Mutating a minibinder against a RidA family protein

The target is a RidA/YER057c/UK114 family protein from Pseudomonadota, possibly a single domain of it.

Target sequence: MIQHISPGPLMSQAVIHNKTVTLSGQIAIDDQDADFATQTRAIFARIDSLLAEAGTDRSHMISANIWITDAGNFGAFNDLWTDWLNGAIPPARATVVSALVLPSLKIEIQVSAAIP

Starting binder sequence: GIEAGFEVIADELEDDPELAERAREALEAVLEMYAEYDGFDDDDYRVIARFVILALRALPPDASIEDVATLAAYLLENEADSGEMFRRRRRRR

This is the structural model for those sequences.
């Protein structure tokens, strides 16, 4: 039915239903003092790990929501994003500028993916 | 136990006794949210305390203990290894 990956009291890191995995929003809490690129790569690594745990990968993503705190990072993000996709067809995507829960965090990404 | 978390608070906030008291109250509130879980070792209590301090510093000085504790728990649950902490529920006691 519904499967939970790493459930805690407030959220699960990933939820599987109907051969779709939805991840919680990923932030670089362990790298919160790092620059934009480092935080982004840390989030990509977390997404890869959670998608793998759900039995899928980045090439099966359906949707991505990206929050960045500084519009000046939009170009850098797109370069990192395109490199990370490594030729995969991109998911549906929204990118917006917003504050995050801590001022040190520069980016948050939430994805869903199909499970083959 | 909780004393490991209190030691972190005392060390990190030695210059601000009023803030340290708020941090201890927030730590207790987080642990109440986690009352159905057991098996926390001293390192778990230290990690929780560090997130309490982080949350306390991120919120306005007049934020409620409940808001500090909820933000701390939210940040903790975003940490990569937090799933290990919540695998053990109170069933044997």
């Amino acid at each position: 039915m519904i499967q939970h990956i790493s459930p805690g009291p407030l959220m699960s890191q990933a939820v599987i239903h109907n051969k779709t995995v939805t991840l919680s929003g990923q932030i670089a809490i362990d790298d919160q003092d790092a620059d934009f690129a480092t935080q982004t790569r840390a989030i990509f690594a977390r997404i890869d790990s959670l998608l793998a745990e759900a039995g899928t990968d980045r090439s099966h993503m359906i949707s991505a929501n990206i929050w960045i705190t500084d519009a000046g990072n939009f170009g850098a993000f797109n370069d990192l994003w395109t490199d990370w996709l490594n030729g995969a067809i991109p998911p549906a995507r929204a990118t917006v500028v917003s504050a995050l829960v801590l001022p040190s965090l520069k980016i948050e990404i939430q994805v869903s993916a199909a499970i083959p | 136990g909780i004393e490991a978390g209190f030691e972190v608070i005392a060390d990190e906030l030695e210059d601000d006794p009023e803030l340290a008291e708020r941090a201890r109250e927030a730590l207790e509130a987080v642990l109440e949210m986690y009352a159905e879980y057991d098996g926390f070792d001293d390192d778990d209590y230290r990690v929780i305390a560090r997130f309490v301090i982080l949350a306390l510093r991120a919120l306005p000085p007049d934020a409620s203990i409940e808001d500090v504790a909820t933000l701390a728990a939210y940040l903790l649950e975003n940490e990569a290894d937090s799933g290990e902490m919540f695998r053990r529920r109170r069933r044997r006691r």

All structures and binding effects described here are computed, and none has been measured.

1. A80S, in binder helix 5, leaves predicted binding about where it was. Ala80 rests against the target's Arg46, whereas serine hydrogen-bonds to the target's Asp30. Trading a small packing contact for a polar one appears to be an even exchange, and the starting design remains the template.

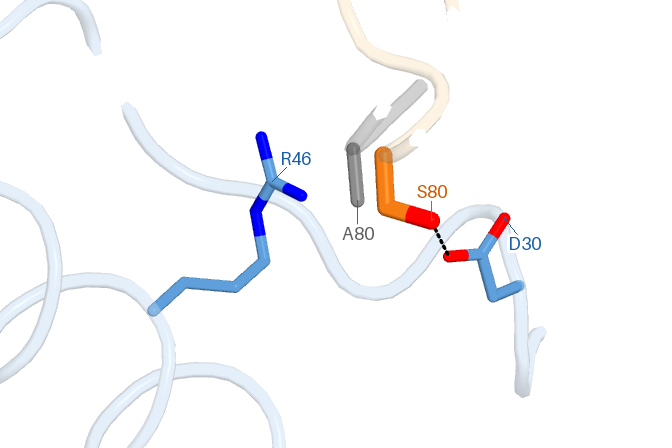
A80S beside target Asp30 and Arg46, with the old side chain gray, the new one orange and target residues blue, as in all the close-ups. Only one of the repeated predictions is pictured each time, with dashes for its possible hydrogen bonds; the text follows the consensus of the predictions, so the two can differ.

2. L75P, E79I and A80G together are disfavored by the calculation and are dropped. In the template, Leu75 in helix 4 lies against target Ile29 and Leu102, the loop residue Glu79 touches Ile29, and Ala80 meets Arg46. The mutant cannot be placed reliably on the target, so there are no new contacts to compare. Proline inside a helix is a natural suspect, but glycine also loosens helices, and the effects cannot be separated.

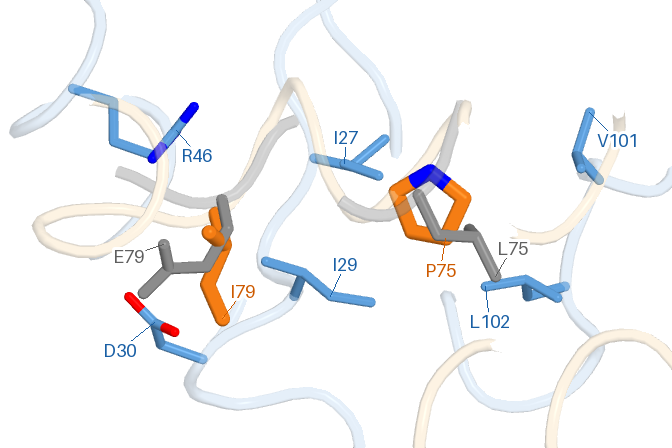
L75P and E79I, with target Ile27, Ile29, Asp30, Arg46, Val101 and Leu102.

3. With A58L and L71K, the binder is predicted to bind worse, so the template stands. Ala58 in helix 3 only grazes target Leu102, and Leu71 in helix 4 has no consistent target contact. Again the mutant's position is uncertain. Lysine at a hydrophobic position might disturb the binder's own fold, though the contacts do not establish a cause.

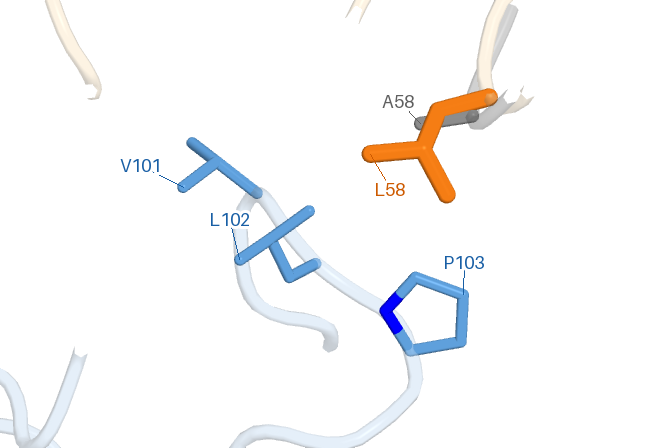
A58L near target Val101, Leu102 and Pro103.

4. The combination of E77Q, A80S and F86Q comes out ahead in the prediction and becomes the template. Like the glutamate before it, Gln77 in helix 4 hydrogen-bonds to the backbone of target Leu10 and Met11 and makes a backbone hydrogen bond with Gln13. It packs against fewer residues, but a neutral amide may be easier to bury by this loop than a charge. Ser80 forms a backbone hydrogen bond with target Asp30, while Gln86 gives up the phenylalanine's contact with Gly8 and Pro9. Elsewhere, binder Thr70 reaches target Leu10, and binder Asn78 gains a backbone hydrogen bond with Arg46. Since A80S alone changed little, the gain probably involves one or both glutamines.

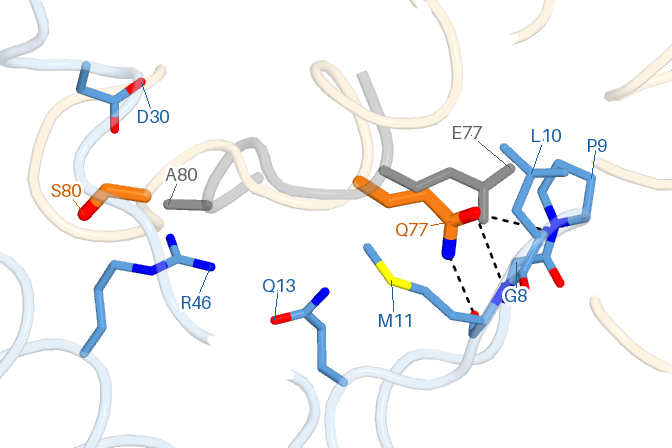
E77Q and A80S, with target Gly8 to Met11, Gln13, Asp30 and Arg46.

5. Y37F with E84S makes no real difference to the prediction, and neither is kept. The binder's loop residue Tyr37 touches target Pro9 and hydrogen-bonds to the backbone of Pro7. Phenylalanine lacks the hydroxyl for that bond but lies against both Gly8 and Pro9, which may compensate. Position 84 in helix 5 has no lasting target contact either way.

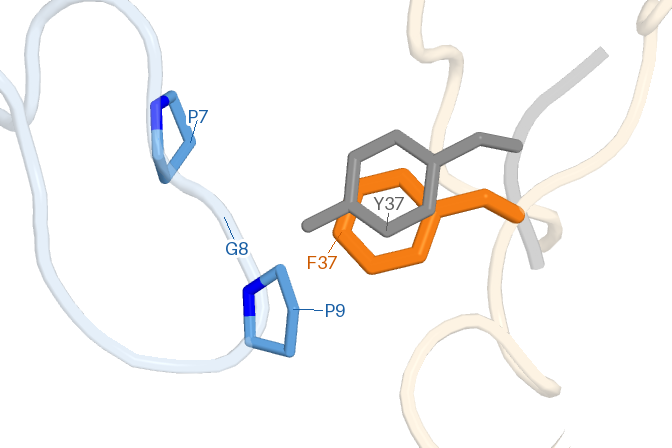
Y37F next to target Pro7, Gly8 and Pro9.

6. The model rates N78Q plus S80N about level with the template, which stays. At the end of helix 4, Asn78 touches target Ile27 and has its backbone hydrogen bond with Arg46. The longer glutamine loses that bond but also reaches Met11 and Ile29 and hydrogen-bonds to the backbone of Gly25. Asn80 keeps the serine's backbone bond with target Asp30 and adds some packing there. A busier interface does not necessarily mean better predicted binding.

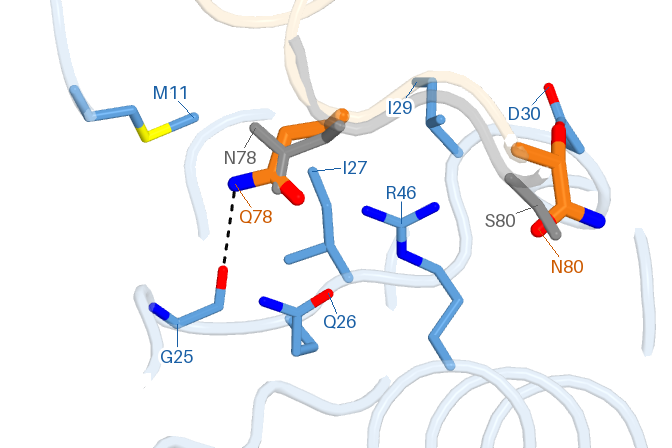
N78Q and S80N among target Met11, Gly25, Gln26, Ile27, Ile29, Asp30 and Arg46.

7. A73V is favored by the calculation and is carried forward. Ala73 in helix 4 hardly reaches target Leu10, while valine sits against both Pro9 and Leu10. Its extra methyl groups probably fill a small hydrophobic gap beside the target loop. As the only mutation in this trial, it can take the credit.

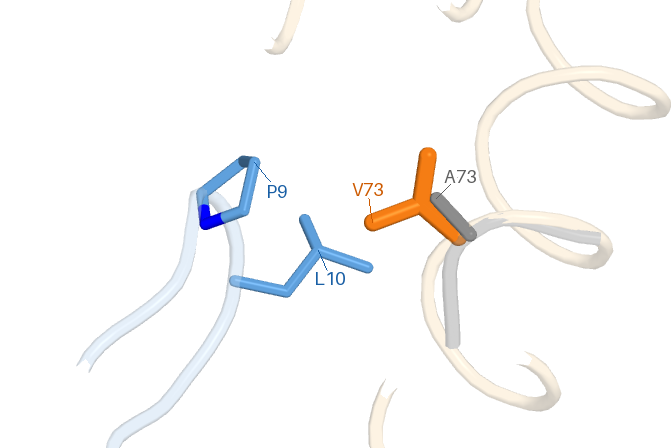
A73V beside target Pro9 and Leu10.

8. V73L with Y74M falls far behind in the prediction and is discarded. The template's Val73 covers target Pro9 and Leu10, and its neighbor Tyr74 lies against Met11 and Val101. No dependable bound arrangement emerges for the mutant. Leucine may be too large for the gap, or methionine may be a poor substitute for the broad, rigid ring, or both.

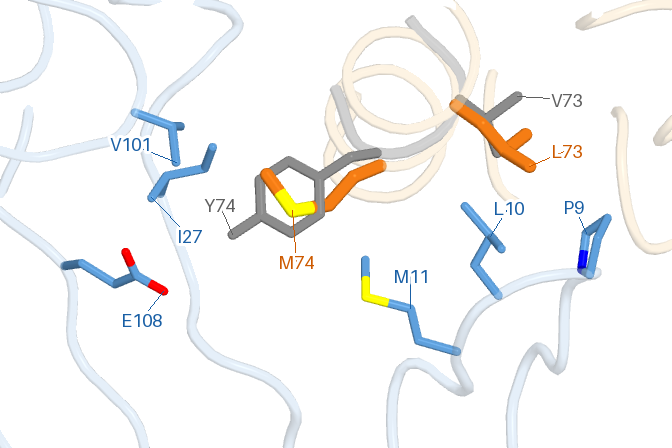
V73L and Y74M, with target Pro9, Leu10, Met11, Ile27, Val101 and Glu108.

9. Together, Y34V, L54Q and Q77I are expected to hurt, and the template is unchanged. Valine at position 34 in helix 2 loses the tyrosine's contact with target Pro9. Gln54 in helix 3 still touches target Leu102, as leucine did, and adds a hydrogen bond to Gln32. Ile77 lies against target Leu10 and Met11 but makes none of the glutamine's hydrogen bonds. Binder Met33 and Tyr37 also lose their hold on this target loop. The missing bonds at 77 are a plausible cause, though not an isolated one.

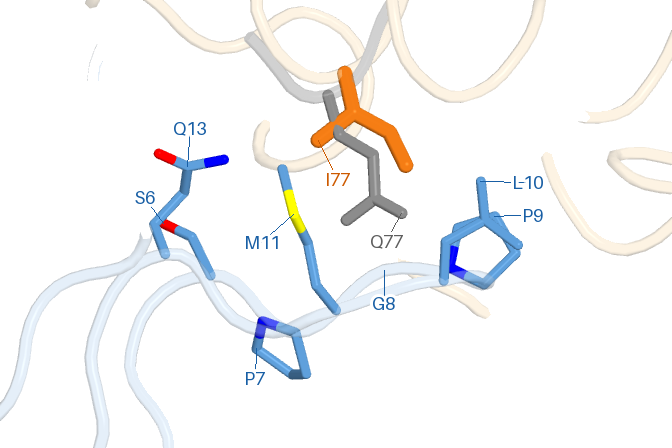
Q77I against target Ser6 to Met11 and Gln13.

10. A binder carrying Q77D, Q86D and R90L is less likely to bind, by the model, and is set aside. Asp77 reproduces the glutamine's contacts but brings back a negative charge. In helix 5, Asp86 loses a faint contact with target Ser6 to Gly8, and Leu90 loses the arginine's contact with Pro7. Binder Asn78 gains target Met11, but the Met33–Pro9, Thr70–Leu10 and Ser80–Asp30 contacts (binder residue first) disappear. Either the charge or these scattered losses could be responsible.

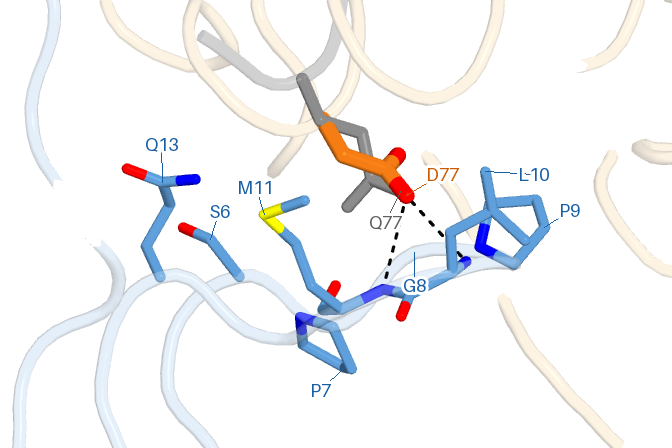
Q77D against target Ser6 to Met11 and Gln13.

11. Q77K alone is predicted to bind far worse, so glutamine stays. Lysine keeps the contact with target Met11 and the backbone bond with Gln13, but loses Gly8 and the hydrogen bonds to the Leu10 and Met11 backbone. It bonds to the backbone of target Gly25 instead, and binder Asn78 picks up Ile29. Lysine's side chain can only donate hydrogen bonds, so it likely cannot replace an oxygen that accepts them from the loop's backbone. Burying its charge may add to the cost.

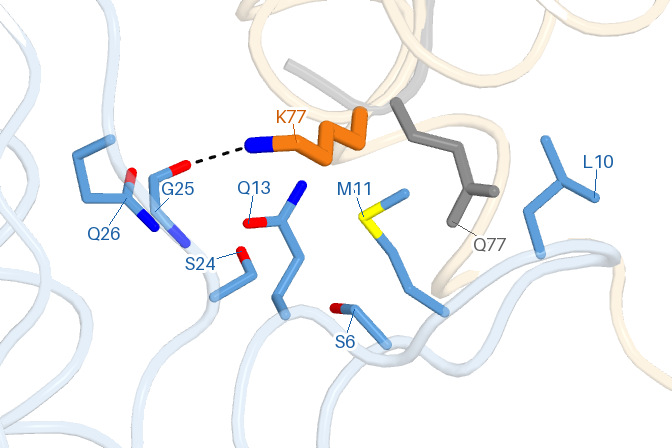
Q77K with target Ser6, Leu10, Met11, Gln13, Ser24, Gly25 and Gln26.

12. Y34L, A58E and E79K come out roughly even with the template in the prediction and are not adopted. Leu34 preserves the contact with target Pro9, and Glu58 reaches Leu102 and Pro103, beyond what alanine managed. Glu79 sits near the like-charged target Asp30, whereas Lys79 forms a salt bridge with it and a backbone hydrogen bond with Arg46. Binder Gln86 also settles against target Ser6. However, binder Met33 leaves Pro9 and Leu10, and Leu54 leaves Leu102, so lost packing may cancel the better charge pairing.

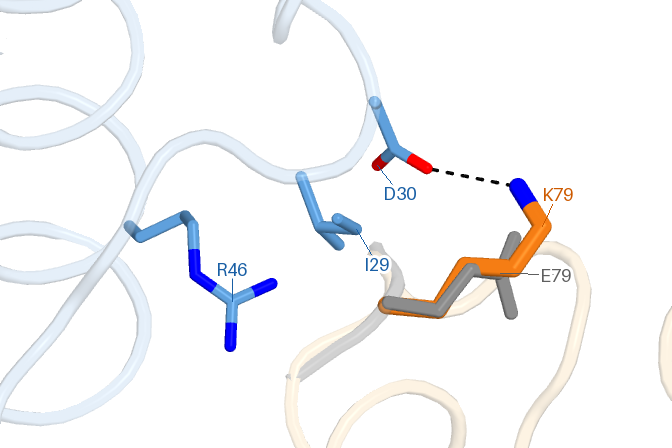
E79K near target Ile29, Asp30 and Arg46.

13. The calculation strongly disfavors V73A, Q77E and N78Q as a set, and the template holds. Ala73 gives up the valine's close fit against target Pro9 and Leu10. Glu77 keeps Gly8 and the backbone bond with Gln13 but here loses its bonds to the Leu10 and Met11 backbone, and binder Tyr37 loses its bond to Pro7. Gln78 adds target Met11 and a hydrogen bond to the Gly25 backbone. Because N78Q was tolerated in trial 6, the two reversions to starting residues are the likelier cause.

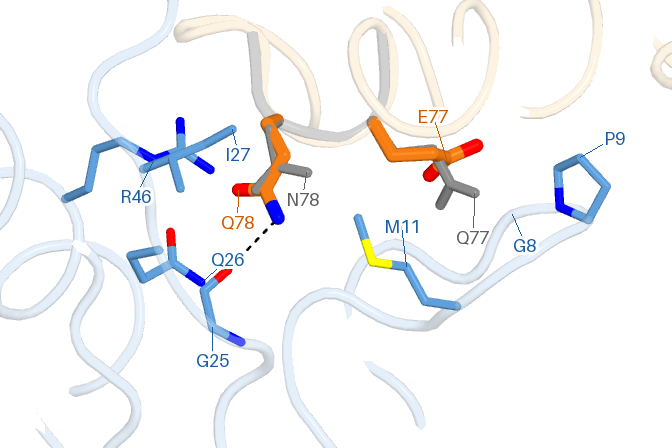
Q77E and N78Q, with target Gly8, Pro9, Met11, Gly25, Gln26, Ile27 and Arg46.

14. M33L with E79S is predicted to bind better, and the pair joins the template. Leu33 in helix 2 only brushes target Pro9, where methionine covered Pro9 and Leu10. Ser79 makes slight contact with target Ile29, Asp30 and Arg46, and removes the negative charge next to Asp30. Binder Tyr37 loses its bond to Pro7, and Phe51 its contact with Ile29. Relief of charge repulsion is a reasonable explanation, but it is tentative, since lysine also removed that repulsion in trial 12 with no net gain.

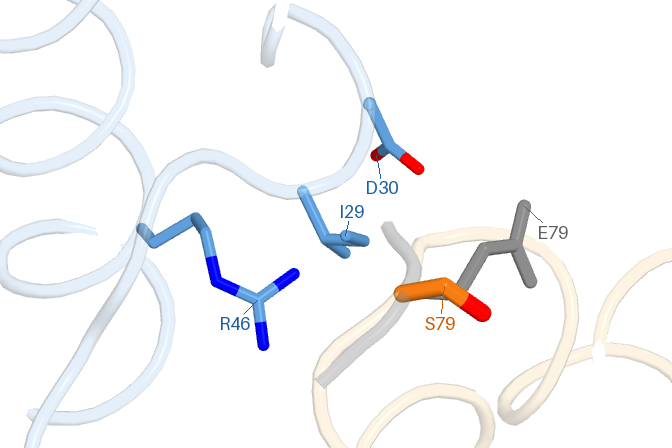
E79S near target Ile29, Asp30 and Arg46.

15. V47A, T70E and G83E are together expected to help, giving a new template. Position 47 in helix 3 has no regular target contact before or after, and Glu70 in helix 4 touches target Leu10 more lightly than threonine did. Glu83 in helix 5 forms a salt bridge with target Arg46, where glycine offered nothing, and may also steady the helix. Binder Phe51 and Leu75 regain target Ile29. The salt bridge is an appealing explanation, although G83E is not tested alone.

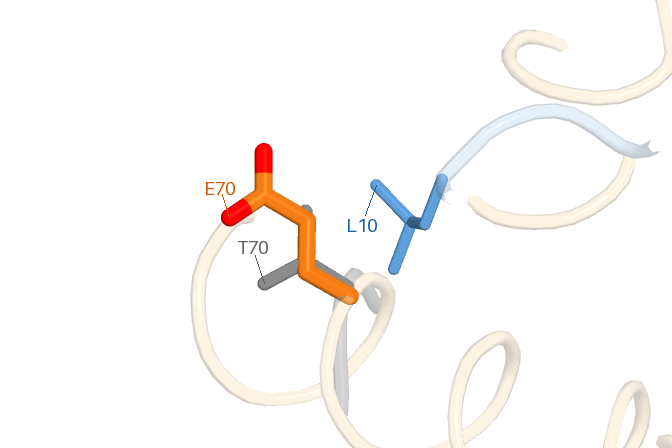
T70E beside target Leu10.

16. E14R, A35P and F51K leave the design behind in the prediction and are not kept. Loop positions 14 and 35 make no consistent target contact in either form. Lys51 in helix 3 still touches target Ile29, but puts a charge where a ring met a hydrophobic side chain. Binder Leu33, Leu54 and Leu75 lose target Pro9, Leu102 and Ile29 respectively, while Glu36, Glu70 and Ser79 gain Pro9, Leu10 and Ile29. Hydrophobic packing seems to give way to less suitable polar contacts, through the lysine or perhaps a loop reshaped by proline.

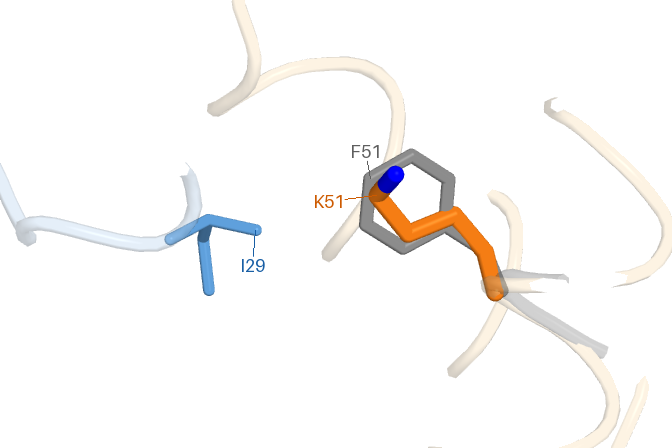
F51K beside target Ile29.

The best design overall is the template from trial 15, carrying M33L, V47A, T70E, A73V, E77Q, E79S, A80S, G83E and F86Q. It is predicted to bind far better than the start, and its interface is modelled with confidence.

Final binder sequence: GIEAGFEVIADELEDDPELAERAREALEAVLELYAEYDGFDDDDYRAIARFVILALRALPPDASIEDVAELAVYLLQNSSDSEEMQRRRRRRR

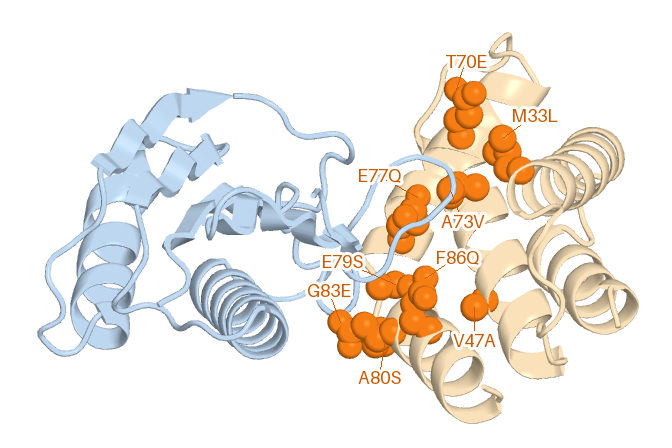
The final complex, with the target pale blue, the binder pale orange and side chains that differ from the start as orange spheres.

The predictions favor a binder that holds the target's Gly8 to Gln13 stretch with both hydrogen bonds and close packing. At binder position 77 they prefer glutamine, neutral and able to bond to the Leu10 and Met11 backbone. Lysine is strongly disfavored there, and the combinations that replace glutamine with isoleucine, aspartate or glutamate all fall behind. Position 73 suits a compact hydrophobic side chain, with valine preferred to alanine against target Pro9 and Leu10. Binder Leu33 and Tyr34 also cover Pro9.

The target's Ile29, Met11, Val101 and Leu102 are met by binder Phe51, Leu54, Tyr74 and Leu75, and the predictions support keeping these large and hydrophobic or aromatic. Every combination that alters one of them does worse, so charges and proline are best avoided there, though none of these mutations is tested alone.

Around that core, the favored design matches the target's polar groups. Binder Asn78 touches Ile27 and makes a backbone bond with Arg46, Ser80 bonds to Asp30, and Gln86 bonds to the Pro7 backbone. Binder Glu83 and Arg90 form salt bridges with target Arg46 and Glu53, and position 79 carries no negative charge beside Asp30. Added contacts at this rim often leave the prediction unchanged, so they are worth pursuing only while the loop hydrogen bonds and hydrophobic core stay intact.